A tryptophan at the very end of the chain is the most distinctive residue of this site. The target is an archaeal 2Fe-2S ferredoxin-type domain-containing protein, and the binder is a helical minibinder of 71 residues. All structures and outcomes described here were computed, and none was measured.

Target sequence: MPKIKMKGKEVTIPKDGNSSSKFEELGIALSCCGGICGTCKIKVLKGIENINPKTEEEMEFQLEKNERLACQCHKIKGDIEIDYEEW

Starting binder sequence: SMNEAARLARELIPIVAEGDIKRIQDTQKRLYHLLKPDKARGRQILDDAEAEAAKKVPKAVYYLMGVRARL

This is the structural model for those sequences.
Amino acid sequence: MPKIKMKGKEVTIPKDGNSSSKFEELGIALSCCGGICGTCKIKVLKGIENINPKTEEEMEFQLEKNERLACQCHKIKGDIEIDYEEW
Amino acid sequence: SMNEAARLARELIPIVAEGDIKRIQDTQKRLYHLLKPDKARGRQILDDAEAEAAKKVPKAVYYLMGVRARL
Repeated sequence: MPKIKMKGKEVTIPKDGNSSSKFEELGIALSCCGGICGTCKIKVLKGIENINPKTEEEMEFQLEKNERLACQCHKIKGDIEIDYEEW
Repeated sequence: SMNEAARLARELIPIVAEGDIKRIQDTQKRLYHLLKPDKARGRQILDDAEAEAAKKVPKAVYYLMGVRARL
């Protein structure tokens, strides 16, 4: 089962691939969940190829190549390591 | 100060209308830091700003909600 690693924390994505609650367990703020507000923006340090392609919403968000909106990362097929900027 | 926070929350609305995502996110971070010392008052400020945004630039409601999510 794929794992999400962040700052020494680790969560395991369940077999059905539902990642939303796992990002929240790591402390990532989820709000609109529609790719609009940007509060869930993460940096993917390793394993970006394991995440579903960027959605249309993400493409409009002016993300850097290593950045994703966690609420749009619906299917994760392998381990990833991420960073989340505390404000 | 909370007066600055209230001003900045309202200023976010036209900034969202301009469409510069990086400027919007920078403004969200500044607003967060001004609100953090008094979260109860901060939520009231966000309530007022969201009501104004809904009338003027509805998309700005989502960016204000994004600040609220960090509080």

At the start, the binder's helix 2 laid Q28, K29 and Y32 against that tryptophan, W87, and I21 against the target's F61. From helix 4, Y62 and Y63 met the target's cysteine-rich loop around I36, while R70 reached its tail.

## Round 1: Position 44

Q44→K changed a helix 3 glutamine that had no steady contact with the target. Predicted affinity was essentially unchanged, and Q44 stayed. The lysine found no partner either, so its charge probably lay too far away to matter.

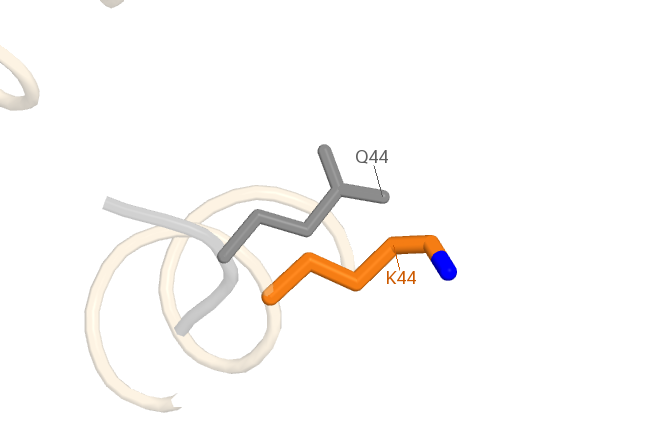
Q44→K, with the old side chain gray and the new one orange; target residues, blue in these close-ups, are too distant to appear. In every panel, a dashed line is a polar contact in that particular model; a bond that most other predictions lack is treated as absent in the text.

## Round 2: Position 21

I21→M replaced the helix 2 isoleucine resting on the target's F61. The modelled interface held about level, so isoleucine was retained. Methionine touched the target's F61 and Q62, and the backbone of binder G19 gained a hydrogen bond to Q62. Either hydrophobic side chain apparently covered the ring adequately.

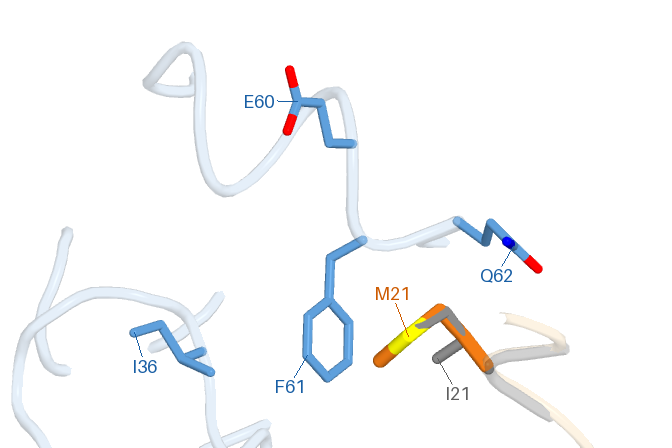
I21→M beside target I36, E60, F61 and Q62.

## Round 3: Positions 22 and 63

K22→E and Y63→Q came together. K22, in helix 2, had no lasting target contact, whereas Y63 hydrogen-bonded to the backbone of target I36 and lay against C37. The pair was inferior by the score and was dropped. No reliable binding pose emerged. Losing the aromatic ring against the loop is a plausible cause, but the charge reversal was not tested separately.

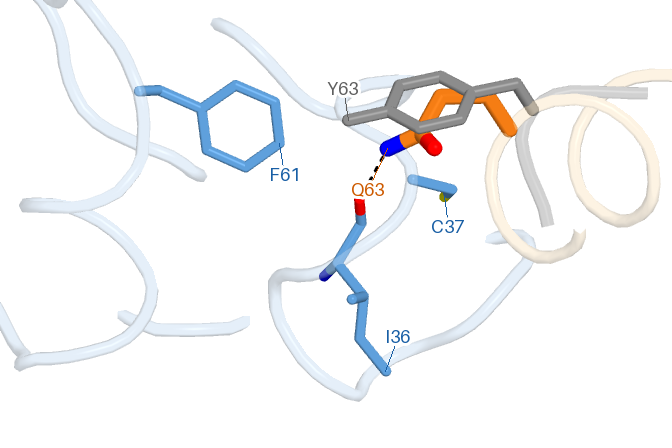
Y63→Q with target I36, C37 and F61.

## Round 4: Positions 28 and 51

Q28→M altered a residue lying against the target's W87, and A51→E a helix 3 residue with no steady contact. Predicted affinity increased, and both substitutions entered the best design so far. M28 still met W87, E51 engaged nothing on the target, and the backbone of binder M65 gained a hydrogen bond to target S31. Methionine may suit the indole ring better than a polar amide does, although neither substitution can be credited alone.

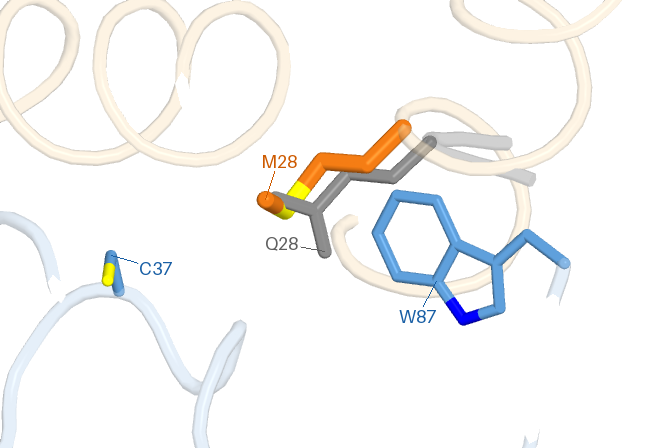
Q28→M near target C37 and W87.

## Round 5: Position 10

R10→K exchanged a helix 1 arginine that did not engage the target. The variant was about equal by the score, and R10 remained. Lysine preserved the charge and likewise formed no stable contact, which probably explains the indifference.

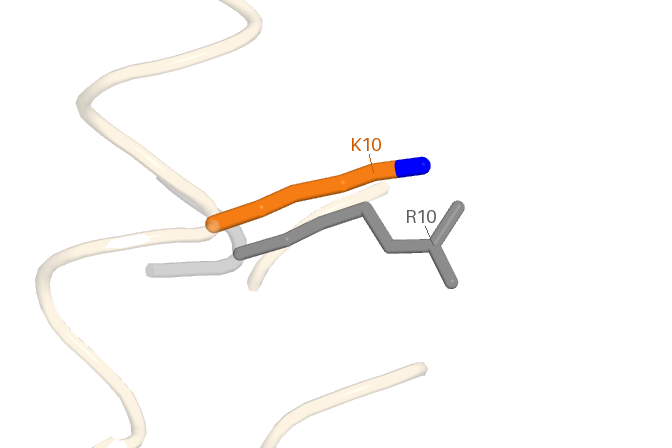
R10→K, with no target residue near enough to draw.

## Round 6: Position 4

E4→R reversed a charge in helix 1, where the glutamate had no regular partner on the target. The modelled interface improved, and R4 was carried forward. The arginine had no partner either, so the contacts do not explain the gain. A long-range attraction to the target's acidic residues is one possibility.

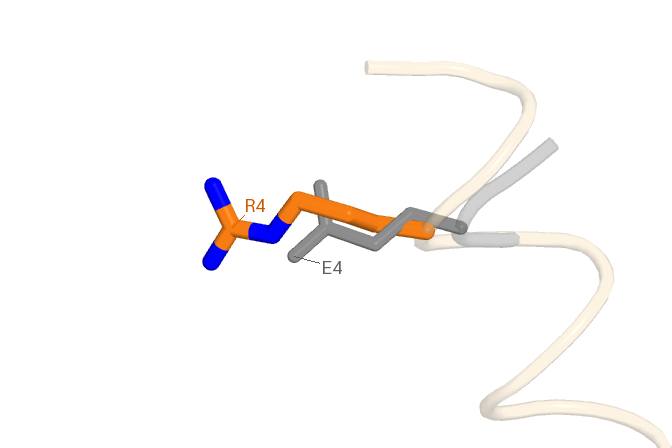
E4→R, with no target residue within drawing range.

## Round 7: Position 33

H33→E replaced a helix 2 histidine that by then sat against the target's W87. Predicted affinity decreased sharply, and the histidine was kept. Glutamate only grazed W87, although binder Y62 picked up contact with target C32. The substitution probably cost useful ring packing while bringing negative charge toward an already acidic tail.

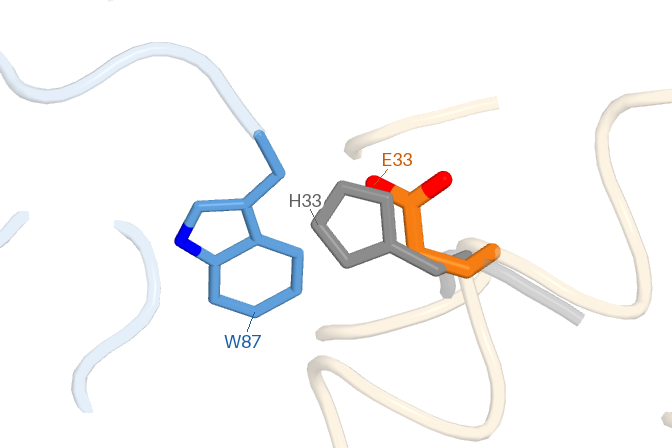
H33→E next to target W87.

## Round 8: Position 24

I24→R changed a helix 2 isoleucine that had no persistent contact with the target. The result was superior by the score and became the best design so far. Arginine just brushed the target's I36 and F61, which hardly accounts for the gain. Its reach, or its charge near the acidic helix carrying F61, may have helped.

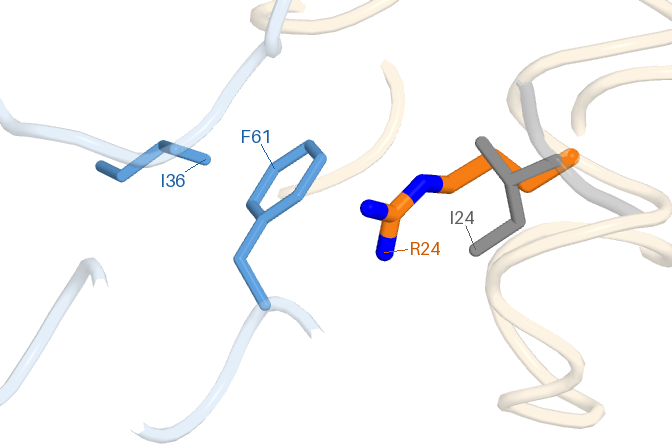
I24→R with target I36 and F61.

## Round 9: Positions 65 and 70

M65→K and R70→I both fell in helix 4. M65 bonded to target S31 through its backbone. R70 lay against the target's A29, Y84 and W87, and hydrogen-bonded to the side chains of T39 and Y84 and the backbones of T39 and E85. The modelled interface deteriorated severely, and both were rejected. The variant could not be placed with confidence. Isoleucine cannot supply arginine's hydrogen bonds, though the lysine may also have contributed.

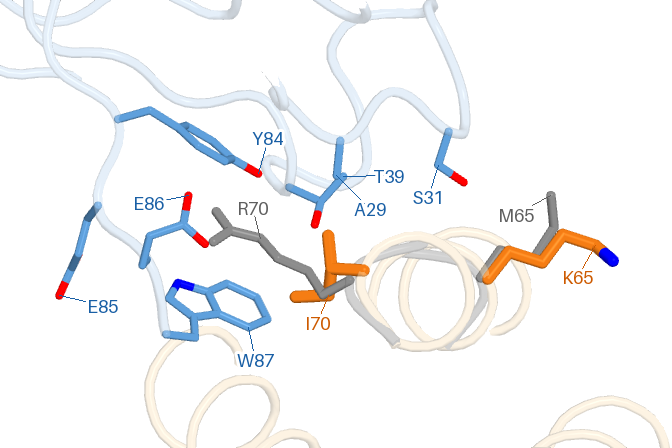
R70→I and M65→K, laid onto the earlier design's pose, with target A29, S31, T39 and Y84 through W87.

## Round 10: Position 70

R70→K substituted only the arginine that linked the target's T39 to its tail. Predicted affinity decreased steeply, so R70 stayed. Lysine still touched T39 and W87 and bonded to Y84, but the hydrogen bonds to T39 and E85 disappeared, as did one from the backbone of binder G66 to T39. Since the charge was preserved, the site appears to need the broad guanidinium group, which can donate hydrogen bonds in several directions.

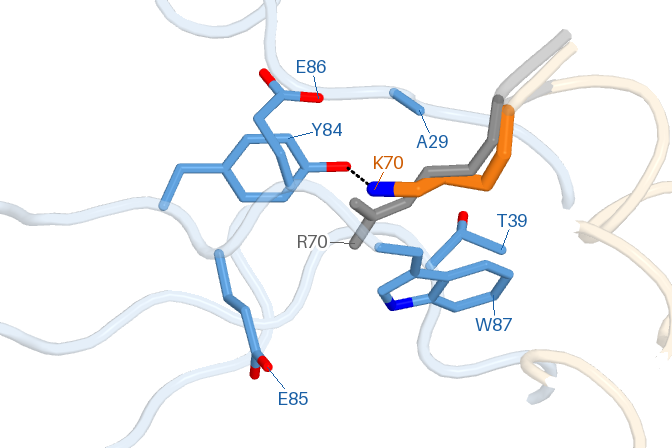
R70→K among target A29, T39 and Y84 through W87.

## Round 11: Positions 21 and 70

I21→V shortened the side chain then touching the target's F61 and Q62, and R70→A removed the arginine between T39 and the tail. This variant was far inferior by the score and was discarded. Its position on the target was uncertain. Given the lysine result, losing arginine was probably enough, which left the effect of valine unknown.

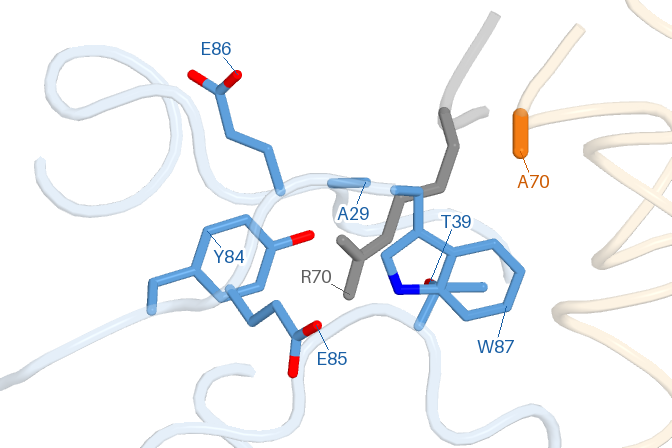
R70→A with target A29, T39 and Y84 through W87.

## Round 12: Position 25

Q25→N trimmed a methylene from a helix 2 glutamine that, in the best design so far, bonded to the backbone of target C37 and lay against F61. The modelled interface deteriorated greatly, and Q25 was retained. Asparagine held no steady contact, and binder I21 also lost F61. The same amide on a shorter stalk apparently could not reach the loop.

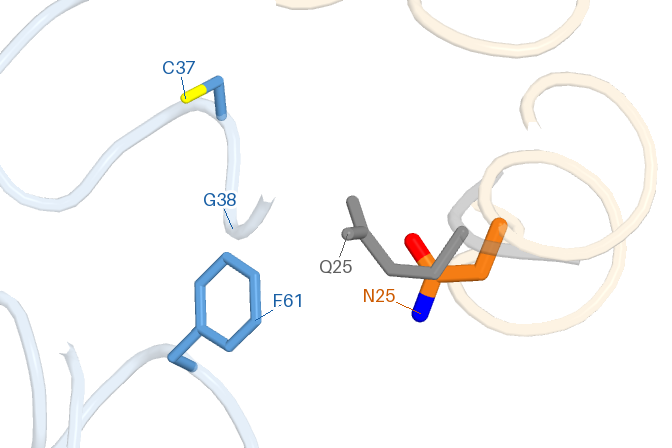
Q25→N near target C37, G38 and F61.

## Round 13: Positions 24 and 62

R24→S removed the arginine skimming the target's I36 and F61, while Y62→E replaced a tyrosine resting on I36. A large decrease in predicted affinity followed, and neither was kept. Serine made no lasting contact, while E62 still touched I36 and binder K59 joined it. A carboxylate is probably a poor cover for isoleucine, but the loss of R24 could matter as much.

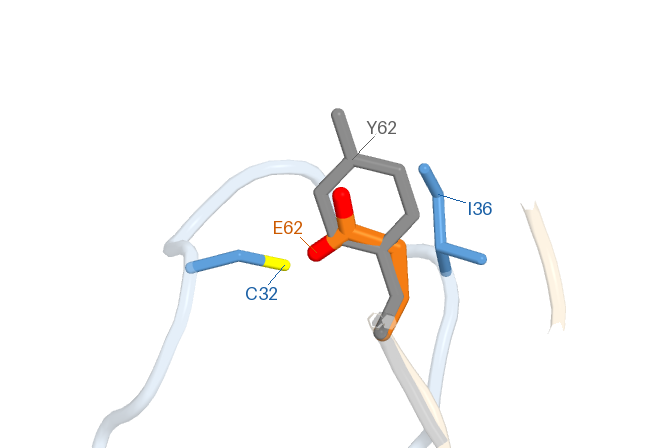
Y62→E beside target C32 and I36.

## Round 14: Positions 62 and 69

Y62→F took the hydroxyl off the ring against target I36, and A69→V enlarged a helix 4 alanine in light contact with the target's A29, L30, S31 and T39. The combination was inferior by the score and was set aside. F62 stayed on I36 and V69 pressed against A29, S31 and T39, but the backbone bond from binder M65 to S31 was lost. Valine may have wedged the helix away from the loop, though the missing hydroxyl could share the blame.

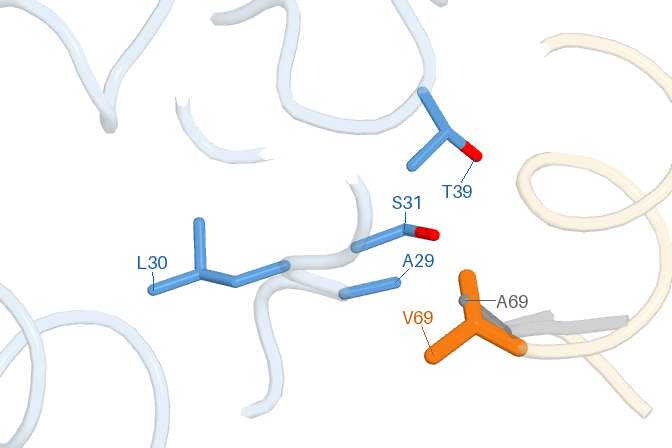
A69→V with target A29, L30, S31 and T39.

## Round 15: Position 65

M65→Q changed the side chain of the residue whose backbone bonded to target S31. Predicted affinity decreased substantially, and methionine remained. The bond survived and binder K59 gained contact with target I36, so the contacts leave the loss unexplained. A nonpolar side chain here may help seat helix 4, which would also fit the earlier variant containing K65.

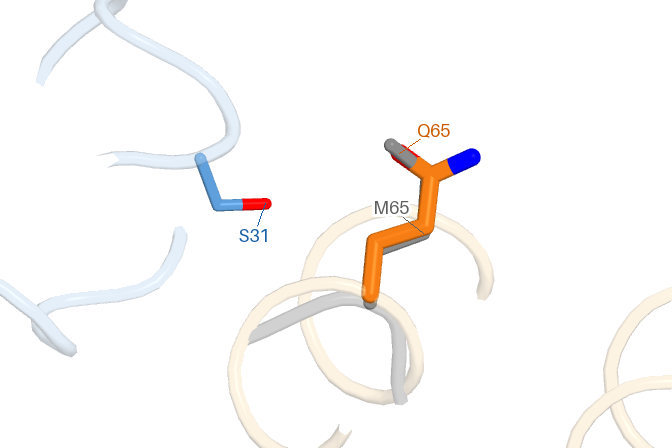
M65→Q next to target S31.

## Round 16: Positions 28 and 32

M28→V and Y32→L altered helix 2 residues that both lay against the target's W87. The modelled interface deteriorated drastically, and the pair was rejected. No dependable pose was found. Both replacements were hydrophobic, so reach and shape probably mattered around the indole, though their separate effects are unknown.

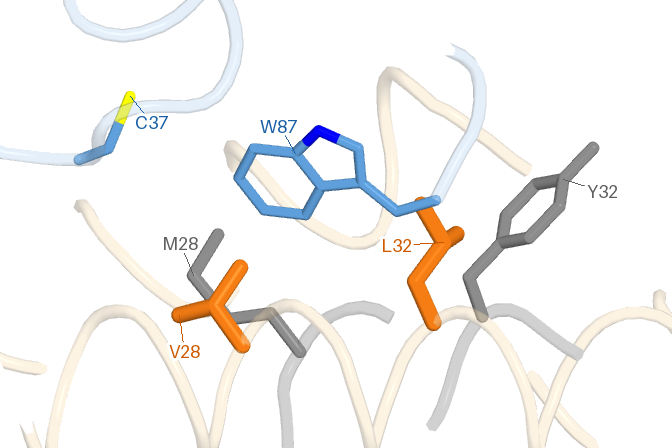
M28→V and Y32→L with target C37 and W87.

## Round 17: Positions 24 and 63

R24→F replaced the arginine at the edge of the target's I36 and F61. Y63→H replaced the tyrosine that touched I36 and C37 and bonded to the I36 backbone. By the score the variant was greatly inferior, and it was not adopted.

F24 settled on F61, and H63 reproduced the tyrosine's contacts. However, binder Q25 lost its bond to C37, and target S31 bonded to the backbones of binder residues 62 and 66 instead of 65. This suggests that the binder shifted unfavorably, through either substitution or both.

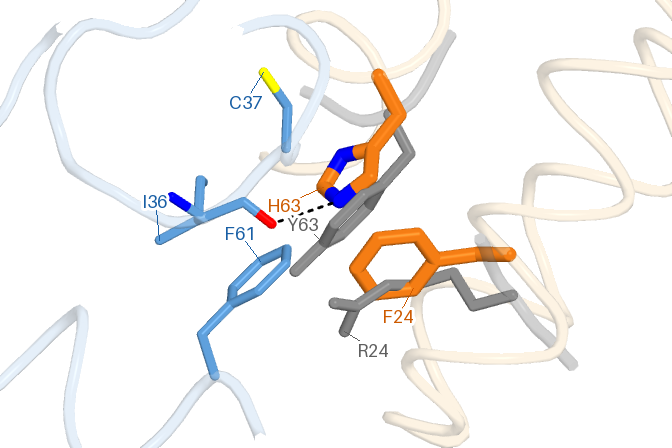
Y63→H and R24→F with target I36, C37 and F61.

## What the target wants

The best design overall carried E4→R, I24→R, Q28→M and A51→E. It was far superior to the start by the score, and its interface was predicted with confidence.

Final binder sequence: SMNRAARLARELIPIVAEGDIKRRQDTMKRLYHLLKPDKARGRQILDDAEEEAAKKVPKAVYYLMGVRARL

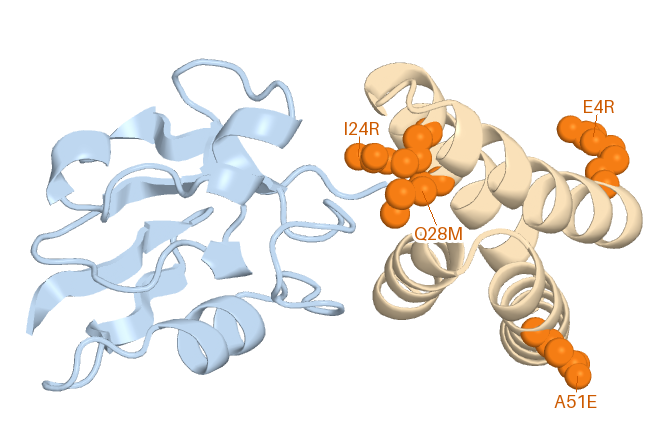
The final complex, with the target pale blue, the binder pale orange and the side chains that differ from the start as orange spheres.

The predictions favor a binder that surrounds the target's W87 with long or aromatic side chains, here M28, K29, Y32 and H33, with K29 also forming a salt bridge to target E85. They favor arginine at binder position 70 to link the target's T39, Y84 and E85, and glutamine at 25 to reach the C37 backbone. Isoleucine or methionine at 21 suits the target's F61.

Along the cysteine-rich loop, they favor methionine at 65 and close backbone approach to target S31 and T39. Tyrosines at 62 and 63 and a small residue at 69 also look preferable, though these were changed only in pairs. Arginines at 4 and 24 increased predicted affinity for less clear reasons.

The predictions argue against acid at 33, a polar side chain at 65, and even conservative shortening at 25 or 70. Added contact alone was a poor guide, since variants that gained packing while losing hydrogen bonds to the loop had lower predicted affinity.